Mutating a minibinder against an AB hydrolase-1 domain protein

An arginine stands on a loop in the middle of this binding site, with hydrophobic helices to one side and the edge of a beta sheet to the other. It belongs to the target, an AB hydrolase-1 domain-containing protein from a Deltaproteobacteria bacterium. The binder is a minibinder of 76 residues. All structures here are computed, and every change in binding reflects a prediction about the modelled interface, with nothing measured.

The target sequence is: MPDKKMMLLHGLGVDHRMWNFTRQRLVSEAEIFAPDLPGFGFKEPFGELSSVSVETYADHVAEQIRSTGAESVALAGYSFGGTIALLTALRHPELVSSLALVCTSACWYSGREFTRPLLRAPFSNIGMLFLGVGMRWALTRYIKGKRNREVMLDMMKRADRRTEVHILNLLGDLDLRPRLTELKVPVTVIAGGRDLIAKPRHQLEFAKGIKNVDLHLEPALDHYYCVSEPRLLASRLENFLER

The starting binder sequence is: MKFSDSDYIIIFLILMVIAYFLTPKDYKKDKKETKKVVKRNKKNPGSRVIVGKNKASDKVSLFEIYQEASYLFDFL

The two are predicted to dock like this:
Amino acid sequence: MPDKKMMLLHGLGVDHRMWNFTRQRLVSEAEIFAPDLPGFGFKEPFGELSSVSVETYADHVAEQIRSTGAESVALAGYSFGGTIALLTALRHPELVSSLALVCTSACWYSGREFTRPLLRAPFSNIGMLFLGVGMRWALTRYIKGKRNREVMLDMMKRADRRTEVHILNLLGDLDLRPRLTELKVPVTVIAGGRDLIAKPRHQLEFAKGIKNVDLHLEPALDHYYCVSEPRLLASRLENFLER
Amino acid sequence: MKFSDSDYIIIFLILMVIAYFLTPKDYKKDKKETKKVVKRNKKNPGSRVIVGKNKASDKVSLFEIYQEASYLFDFL
């Protein structure tokens, strides 16, 4: 497939390097772009966080797509990056020829409504501490070799903490489920059945709301699919590129 | 009013207890709904739902409970 371009969006607290294991397994001739989102990796955060919305991130991705010179790209996003990819396809449908939603959600609070409204803002910094411990534990569990672990820990170290807290607050209010019917392009959902962060119900919400969707669910895989089974993820992205 | 570090720890432990009881129930509910959707999709294949062959345990680990409590903490 000559001239096809794919853009890969990373998740919260990491950067483009989370895709390294998967990219090594891709056999497609597609040109691959993996930008760092503002506040992560080697990309500076947005200057005034109080004015930053999820739309700000989607519009930034649109500018990154335009900078490739392509009329449109196959857009894939992981976790937070999946929500941003989804919103980019909704706001800028002319720029996105196909969409891959990987370990992600249209509504992160779906299935969490009981506890959602009571204690939002005061706990974000401490919550980031607990999530950071959990992510380090997960990456150590799945990543072999000191060099590979050092890269992953460096990604977490580079992440702007204030940006991460702000994004979690934004995601706590966001519900894109009513807009899923607006998607006209082929959508591929790639998910783990043990993903209790981007829960199985979130994946079924994609399958219900999106008219042109393929859902690939791996019952035994969790949120860390990209590091635990990079060969399988690459295979799913190859199938996505052929749609 | 600011909460002390011990107040936040107590809140997180309460969330661990909540997650301990809710997470296995939510997971089982989601598994049942997934099976129903797969059955319907085989009969009426508008969208494709493809489920891998590796079976997942019904048991939820302490690690998964910790992750849910951490997300409940941040989404609060």
């Amino acid at each position: 497939m000559p001239d096809k371009k794919m853009m890969l969006l990373h998740g919260l607290g990491v950067d483009h390097r989370m895709w390294n294991f998967t990219r090594q397994r891709l056999v497609s001739e597609a040109e691959i772009f993996a930008p760092d989102l503002p506040g992560f990796g080697f990309k500076e955060p947005f200057g005034e966080l109080s004015s930053v919305s999820v739309e700000t991130y989607a519009d930034h991705v649109a500018e990154q797509i335009r900078s490739t010179g392509a009329e449109s790209v196959a857009l894939a996003g992981y976790s937070f990056g999946g929500t941003i990819a989804l919103l980019t396809a909704l706001r800028h449908p002319e720029l996105v020829s196909s969409l891959a939603l990987v370990c992600t959600s249209a509504c992160w609070y779906s299935g969490r409504e009981f506890t959602r409204p009571l204690l939002r803002a005061p706990f974000s910094n401490i919550g980031m501490l607990f999530l950071g411990v959990g992510m380090r534990w997960a990456l150590t569990r799945y990543i072999k070799g000191k060099r590979n672990r050092e890269v992953m820990l460096d990604m977490m170290k580079r992440a702007d903490r204030r940006t991460e807290v702000h994004i979690l607050n934004l995601l706590g209010d966001l519900d894109l489920r009513p807009r899923l019917t607006e998607l006209k392009v082929p959508v591929t959902v790639i998910a783990g059945g043990r993903d209790l962060i981007a829960k199985p119900r979130h994946q079924l919400e994609f399958a219900k709301g999106i008219k042109n969707v393929d859902l690939h669910l791996e019952p035994a895989l969790d949120h860390y699919y990209c590091v635990s089974e990079p060969r399988l993820l690459a295979s799913r992205l190859e199938n996505f590129l052929e749609r | 009013m600011k909460f002390s570090d011990s107040d936040y720890i107590i809140i997180f432990l309460i969330l661990m207890v909540i997650a301990y009881f809710l997470t296995p129930k939510d997971y089982k509910k989601d598994k049942k709904e997934t099976k129903k959707v797969v059955k319907r999709n085989k009969k009426n294949p508008g969208s494709r739902v493809i489920v891998g062959k590796n079976k997942a345990s019904d048991k939820v680990s302490l690690f998964e409970i910790y992750q849910e409590a951490s997300y409940l903490f941040d989404f609060l």

The arginine is the target's R194. The binder meets it with its first helix, its second helix and the loop leading into the second, while a binder strand pairs with the target's V213, L215 and L217. Each mutant is made from, and compared with, the best design so far, called the reference. Mutations are always in the binder.

D58 sits in the binder's loop and only grazes the target's R194. Would D58L be predicted to bind less well than the reference? Yes, far less well, and the model cannot place the mutant with any certainty. So faint a contact hardly explains this. Aspartate often stabilizes turns, so leucine may disturb a loop in which the neighboring S57 and K59 hydrogen-bond to the target's R194 through their backbones.

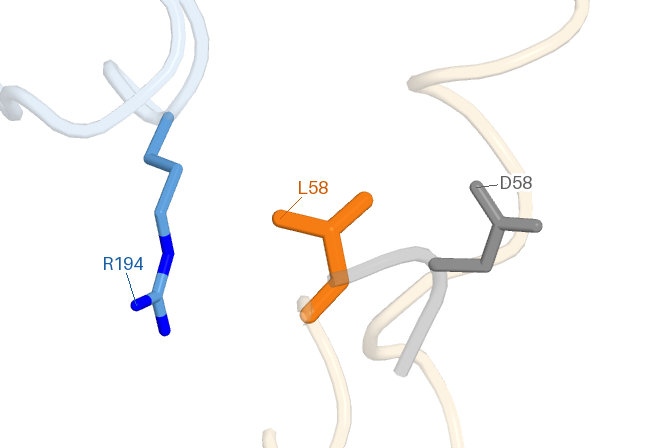
D58L beside the target's R194, with the old side chain in gray, the new one in orange and target residues in blue. The close-ups each come from a single predicted structure, whose polar contacts are dashed; the text follows the consensus of the predictions, so the two can differ.

V17, in the binder's first helix, has no consistent contact with the target. Is V17P expected to harm or help the complex? It is very harmful in the prediction, which finds no reliable binding arrangement. Proline lacks the amide hydrogen that a helix needs, so it probably bends or breaks a helix that carries interface residues on both sides of this position.

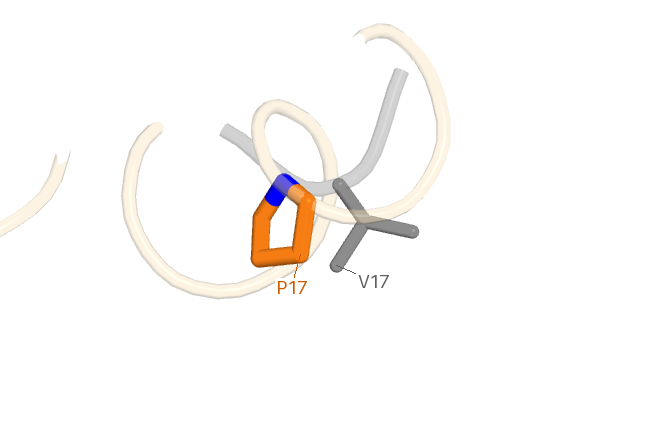
V17P overlaid on the reference's pose, with no target residue near enough to draw.

The binder's loop residue A56 rests against the target's R194 and P219. Does A56I retain, exceed or fall short of the reference's predicted binding? It falls far short, with no dependable docking. Isoleucine is bulkier and branches close to the backbone, and there may be no room for it where the loop lies against the target.

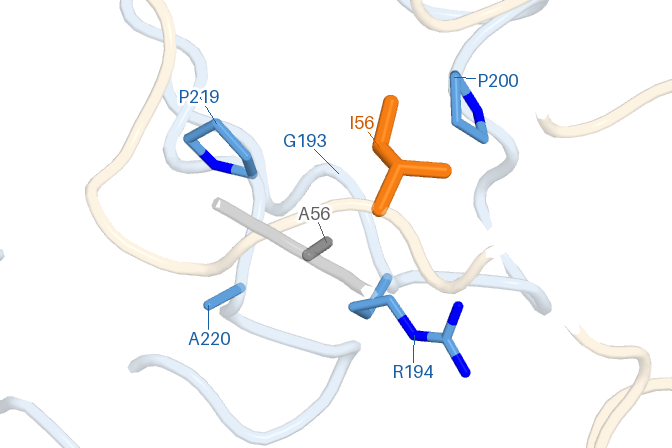
A56I overlaid on the reference's pose, among the target's G193, R194, P200, P219 and A220.

F12, on the binder's first helix, leans on the target's F130. Which better describes F12K in the model, a stronger binder or a weaker one? A much weaker one, whose position on the target is unresolved. Lysine puts a charge where a hydrophobic ring met another ring, and the target's phenylalanine is probably a poor substitute for the water that charge would lose.

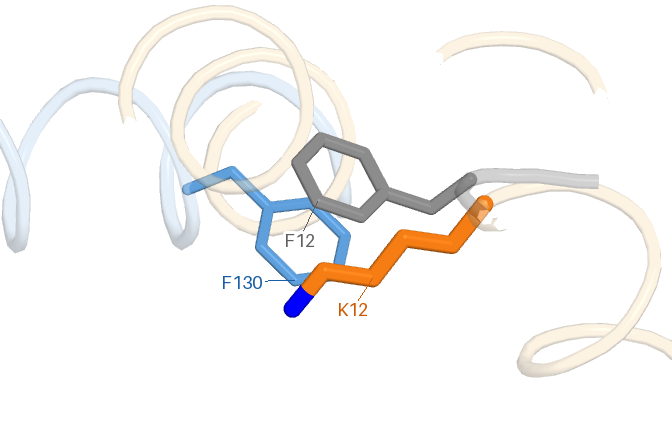
F12K overlaid on the reference's pose, next to the target's F130.

V49, on the binder's strand, lies against the target's L215. Is V49E a predicted gain, a loss or a wash? A large loss, and no trustworthy complex emerges. Valine suits both a beta strand and a leucine neighbor. Glutamate favors strands less and brings a charge to a nonpolar contact, either of which could loosen the pairing.

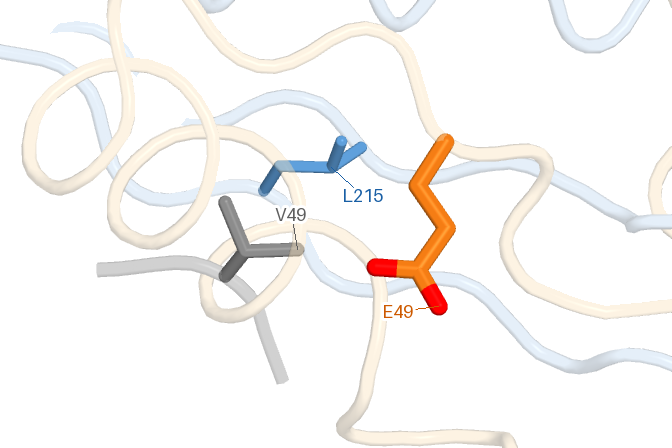
V49E overlaid on the reference's pose, next to the target's L215.

V60, in the binder's loop, just brushes the target's R194 and L196. Should V60T bind less well than the reference, going by the model? Yes, much less well, and its placement becomes uncertain. Threonine has nearly the shape of valine, with a hydroxyl in place of a methyl, so these light contacts leave the size of the drop unexplained. The loop may need a nonpolar group here to hold its shape.

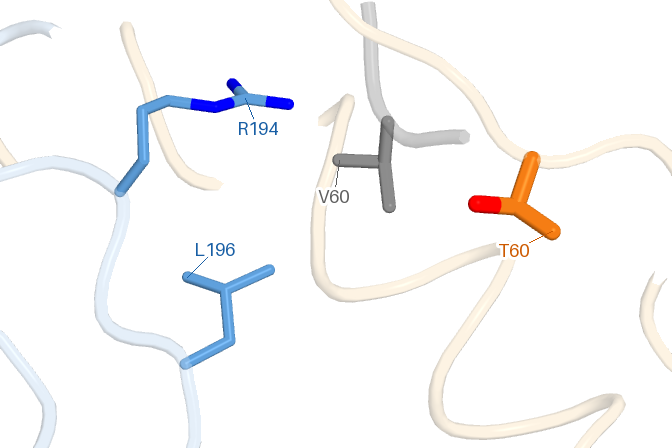
V60T overlaid on the reference's pose, near the target's R194 and L196.

Y8, early in the binder's first helix, covers the target's I126. Does the prediction make Y8E harmful or helpful? Severely harmful, with no convincing fit to the target. The target's helical surface is greasy here, and a short, charged glutamate probably cannot cover it as a tyrosine ring does. The starting design remains the reference.

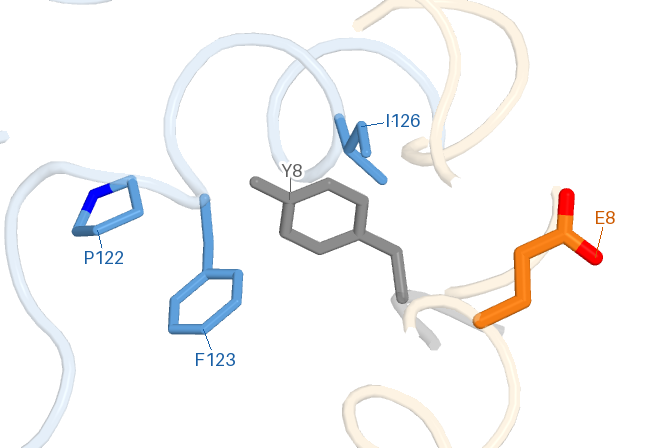
Y8E overlaid on the reference's pose, by the target's P122, F123 and I126.

Y66, on the binder's second helix, touches the target's F130 and hydrogen-bonds to its backbone. Will Y66F match, exceed or fall short of the reference's computed binding? It exceeds it and becomes the new reference. The hydrogen bond goes with the hydroxyl, and the ring now rests on the target's V133 and G134. Glycine leaves a shallow hollow in a helix surface, and a wholly nonpolar ring may settle into it more easily.

Other contacts shift too. The binder's D26 gains a salt bridge to the target's R112, and its Y71 a hydrogen bond to the backbone of the target's W108. Meanwhile the binder's D30, L72 and L76 lose interactions with the target's R201, R112 and L119, respectively, so the benefit may not be purely local.

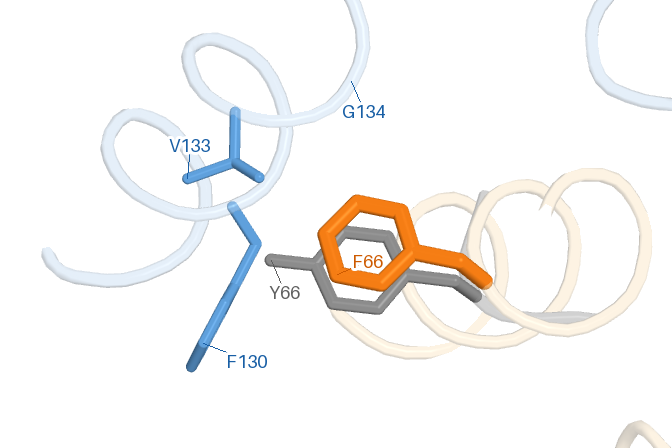
Y66F with the target's F130, V133 and G134.

S47, at the start of the binder's strand, makes only glancing contact with the target's K211 and V213 in this reference. Is S47A modelled as a stronger binder or a weaker one? A stronger one, and it is carried forward along with Y66F. Alanine sits lightly near the target's A207, I210 and V213, and a methyl may suit those nonpolar neighbors better than a hydroxyl. Such slight contacts are a thin explanation, however. Farther away, the binder's F63 picks up the target's R141, while its D74 and F75 lose the target's L131 and L168, respectively.

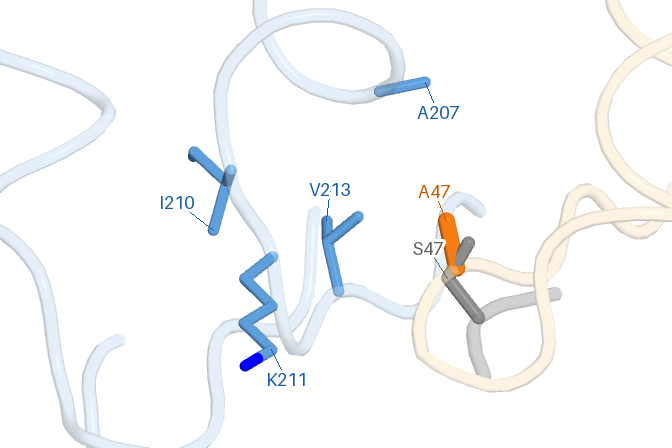
S47A with the target's A207, I210, K211 and V213.

F75, at the end of the binder's second helix, nestles among the target's W108, Y109, L171 and G172. Does F75Q come out of the prediction as a gain, a loss or a wash? A heavy loss, leaving no well-defined complex. This aromatic and aliphatic niche probably needs a broad hydrophobic side chain, which the flexible, polar glutamine cannot supply.

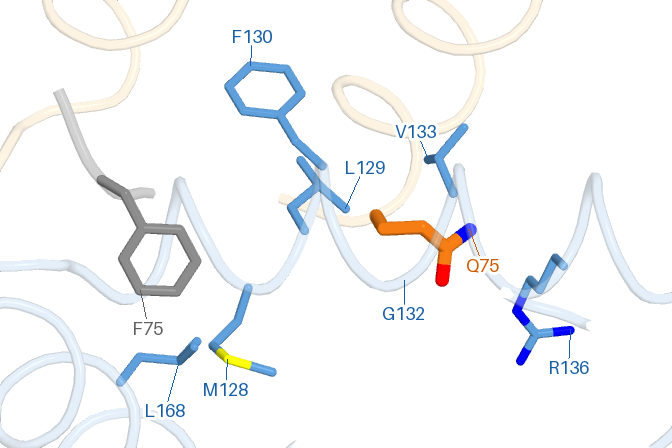
F75Q overlaid on the reference's pose, with target residues including M128, L129, F130, V133 and L168.

The binder's strand residue I50 forms backbone hydrogen bonds with the target's L215 and L217, and its side chain touches the target's H216. Would I50L be expected to bind less well than the reference? No, about as well, and the reference is kept. Leucine preserves the backbone bonds and gives up the contact with H216. This suggests that the position contributes mainly through its main chain, although only this conservative swap is tested.

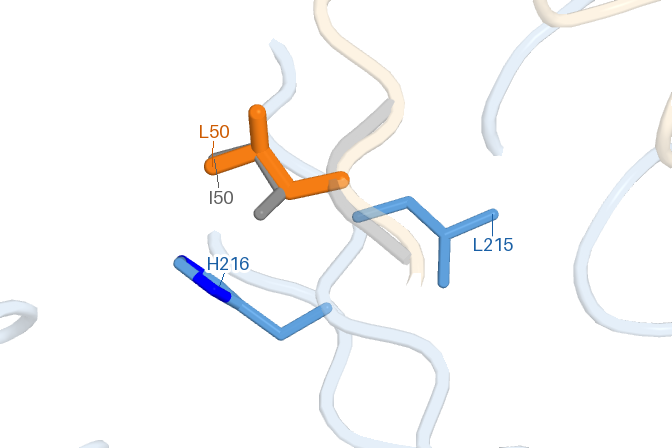
I50L with the target's L215 and H216.

Y71, on the binder's second helix, hydrogen-bonds to the backbone of the target's W108 and fits against the target's I197, K199 and H202. Is Y71K helpful or harmful to the modelled complex? Very harmful, and the model no longer settles on a binding mode. Lysine removes the ring and its hydroxyl together. It also brings positive charge near the target's K199 and R112, so repulsion may add to the lost packing.

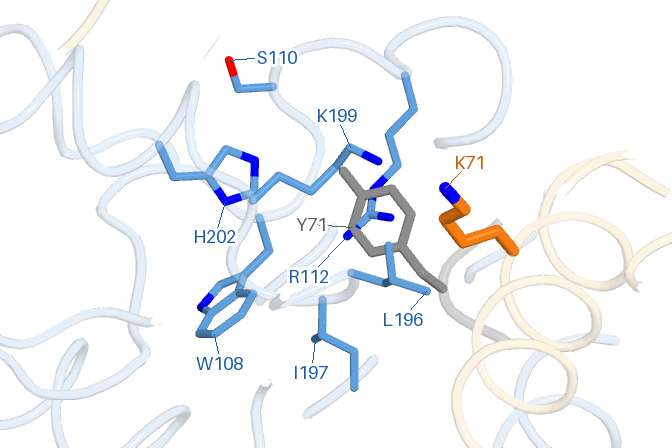
Y71K with the target's W108, S110, R112, L196, I197, K199 and H202.

Y27, on the binder's first helix, lies against the target's R194 and L196. Does Y27F retain the reference's predicted binding, exceed it or fall short? It exceeds it, and the mutation joins Y66F and S47A in the reference. Phenylalanine keeps the same partners, so the contacts alone do not explain the gain. The tyrosine's hydrogen bond to R194, seen in the starting design, is already absent before this mutation, and removing the hydroxyl may spare the cost of partly burying an unpaired polar group.

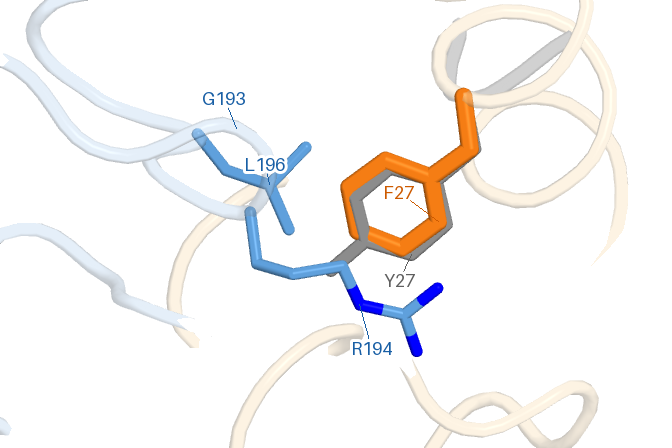
Y27F with the target's G193, R194 and L196.

E64, on the binder's second helix, forms a salt bridge with the target's R194 and touches its L196. Which better describes E64M, a stronger predicted binder or a weaker one? A far weaker one. Methionine still reaches both residues but cannot pair with the arginine's charge. The binder's F27 and Q67 also lose the target's L196, and Q67 loses its hydrogen bond to the target's Y224. New contacts from the binder's A56 and L76 do not compensate, which suggests that the salt bridge organizes this part of the interface.

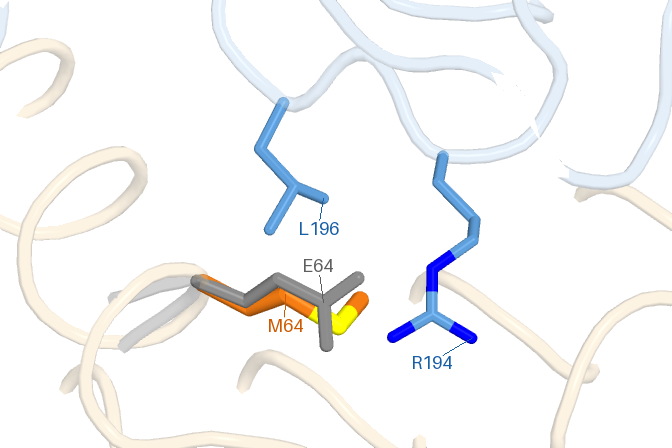
E64M with the target's R194 and L196.

The binder's F12 still leans on the target's F130 in this reference. Is F12V a gain, a loss or a wash in the model? A loss, though not as severe as the one lysine causes in the starting design. Valine keeps contact with F130, the binder's A69 and S70 now reach it too, and the binder's E68 gains a salt bridge to the target's R112. Taken together, the substitutions suggest that a nonpolar side chain preserves the docking, while a large ring covers F130 better.

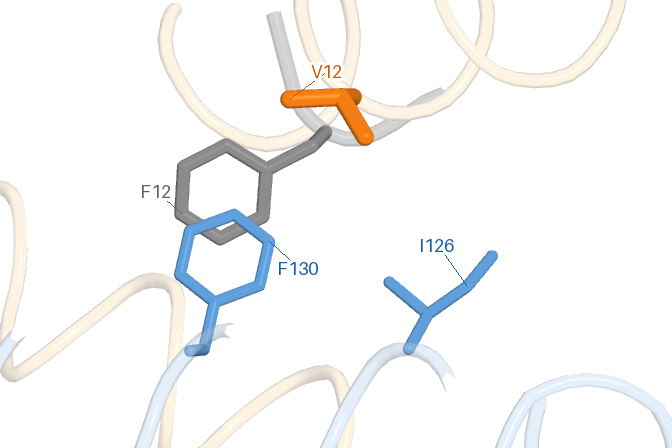
F12V with the target's I126 and F130.

The binder's F66 now spans the target's F130, V133, G134 and W137. Is F66V predicted to bind less well than the reference? Yes, less well. Valine reaches only W137. The binder's F3 and D5 find new contacts, but its Y8, F63 and Y71 lose the target's I126, Y224 and K199, respectively. Since phenylalanine outperforms both tyrosine and valine, the position seems to need the reach of a ring without a polar tip.

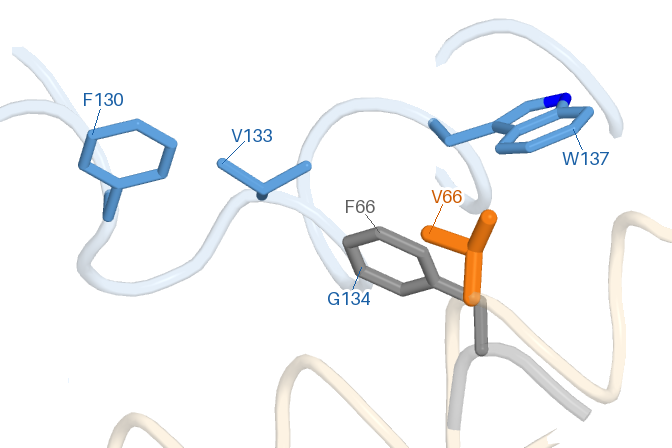
F66V with the target's F130, V133, G134 and W137.

D30, on the binder's first helix, touches the target's P200 and forms a salt bridge with its R201. Should D30M harm or help the computed complex? It harms it greatly, and the reference stands. Methionine spreads over the target's R194, D195, L196, K199 and P200, and the binder's E33 takes up a salt bridge to R201. However, the binder's D26 loses its own bridge to R201, and its T23 and Q67 lose the target's L196. A wider nonpolar contact apparently cannot replace a well-placed acid on this basic surface.

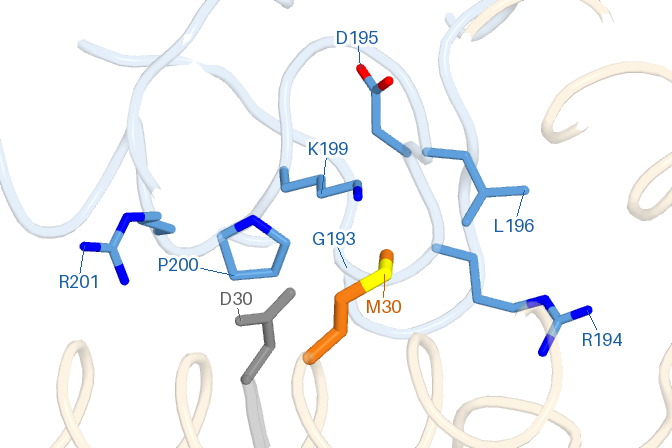
D30M with the target's R194, D195, L196, K199, P200 and R201.

The best design overall is Y27F+S47A+Y66F, which is predicted to bind far better than the start and has a confidently modelled interface. Each of its mutations removes a hydroxyl and leaves the rest of the side chain intact.

Its sequence is: MKFSDSDYIIIFLILMVIAYFLTPKDFKKDKKETKKVVKRNKKNPGARVIVGKNKASDKVSLFEIFQEASYLFDFL

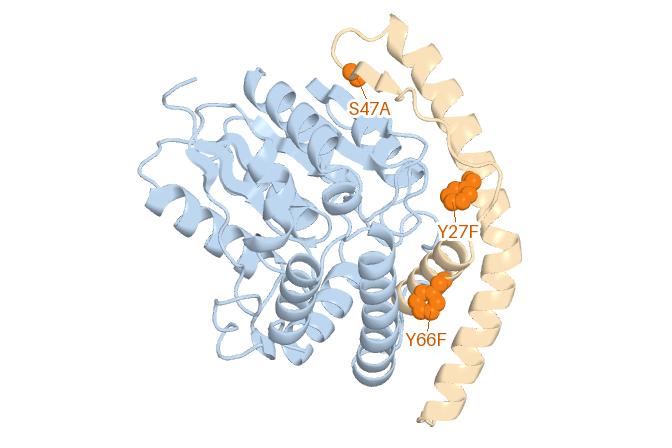
The whole final complex, with the target in pale blue, the binder in pale orange and the side chains that differ from the start as orange spheres.

What does this target want from a binder? On its hydrophobic surfaces, the predictions favor aromatic rings: binder Y8 over the target's I126, F12 on its F130, F66 across its F130 to W137, and F75 beside its W108 and Y109. Phenylalanine is preferred to tyrosine at binder positions 27 and 66, while Y71 uses both its ring and a hydrogen bond. Against the target's basic residues, they favor acids, with binder E64 facing R194 and D30 facing R201.

At the target's sheet edge, the predictions favor intact backbone pairing, with alanine at binder position 47, valine at 49, and isoleucine or leucine at 50. The binder's loop does best with a small A56 and with D58 and V60 left alone. The changes to avoid are proline within the first helix, charged or polar groups at hydrophobic contacts, smaller side chains in place of the rings at 12 and 66, and nonpolar replacements for the acids at 30 and 64.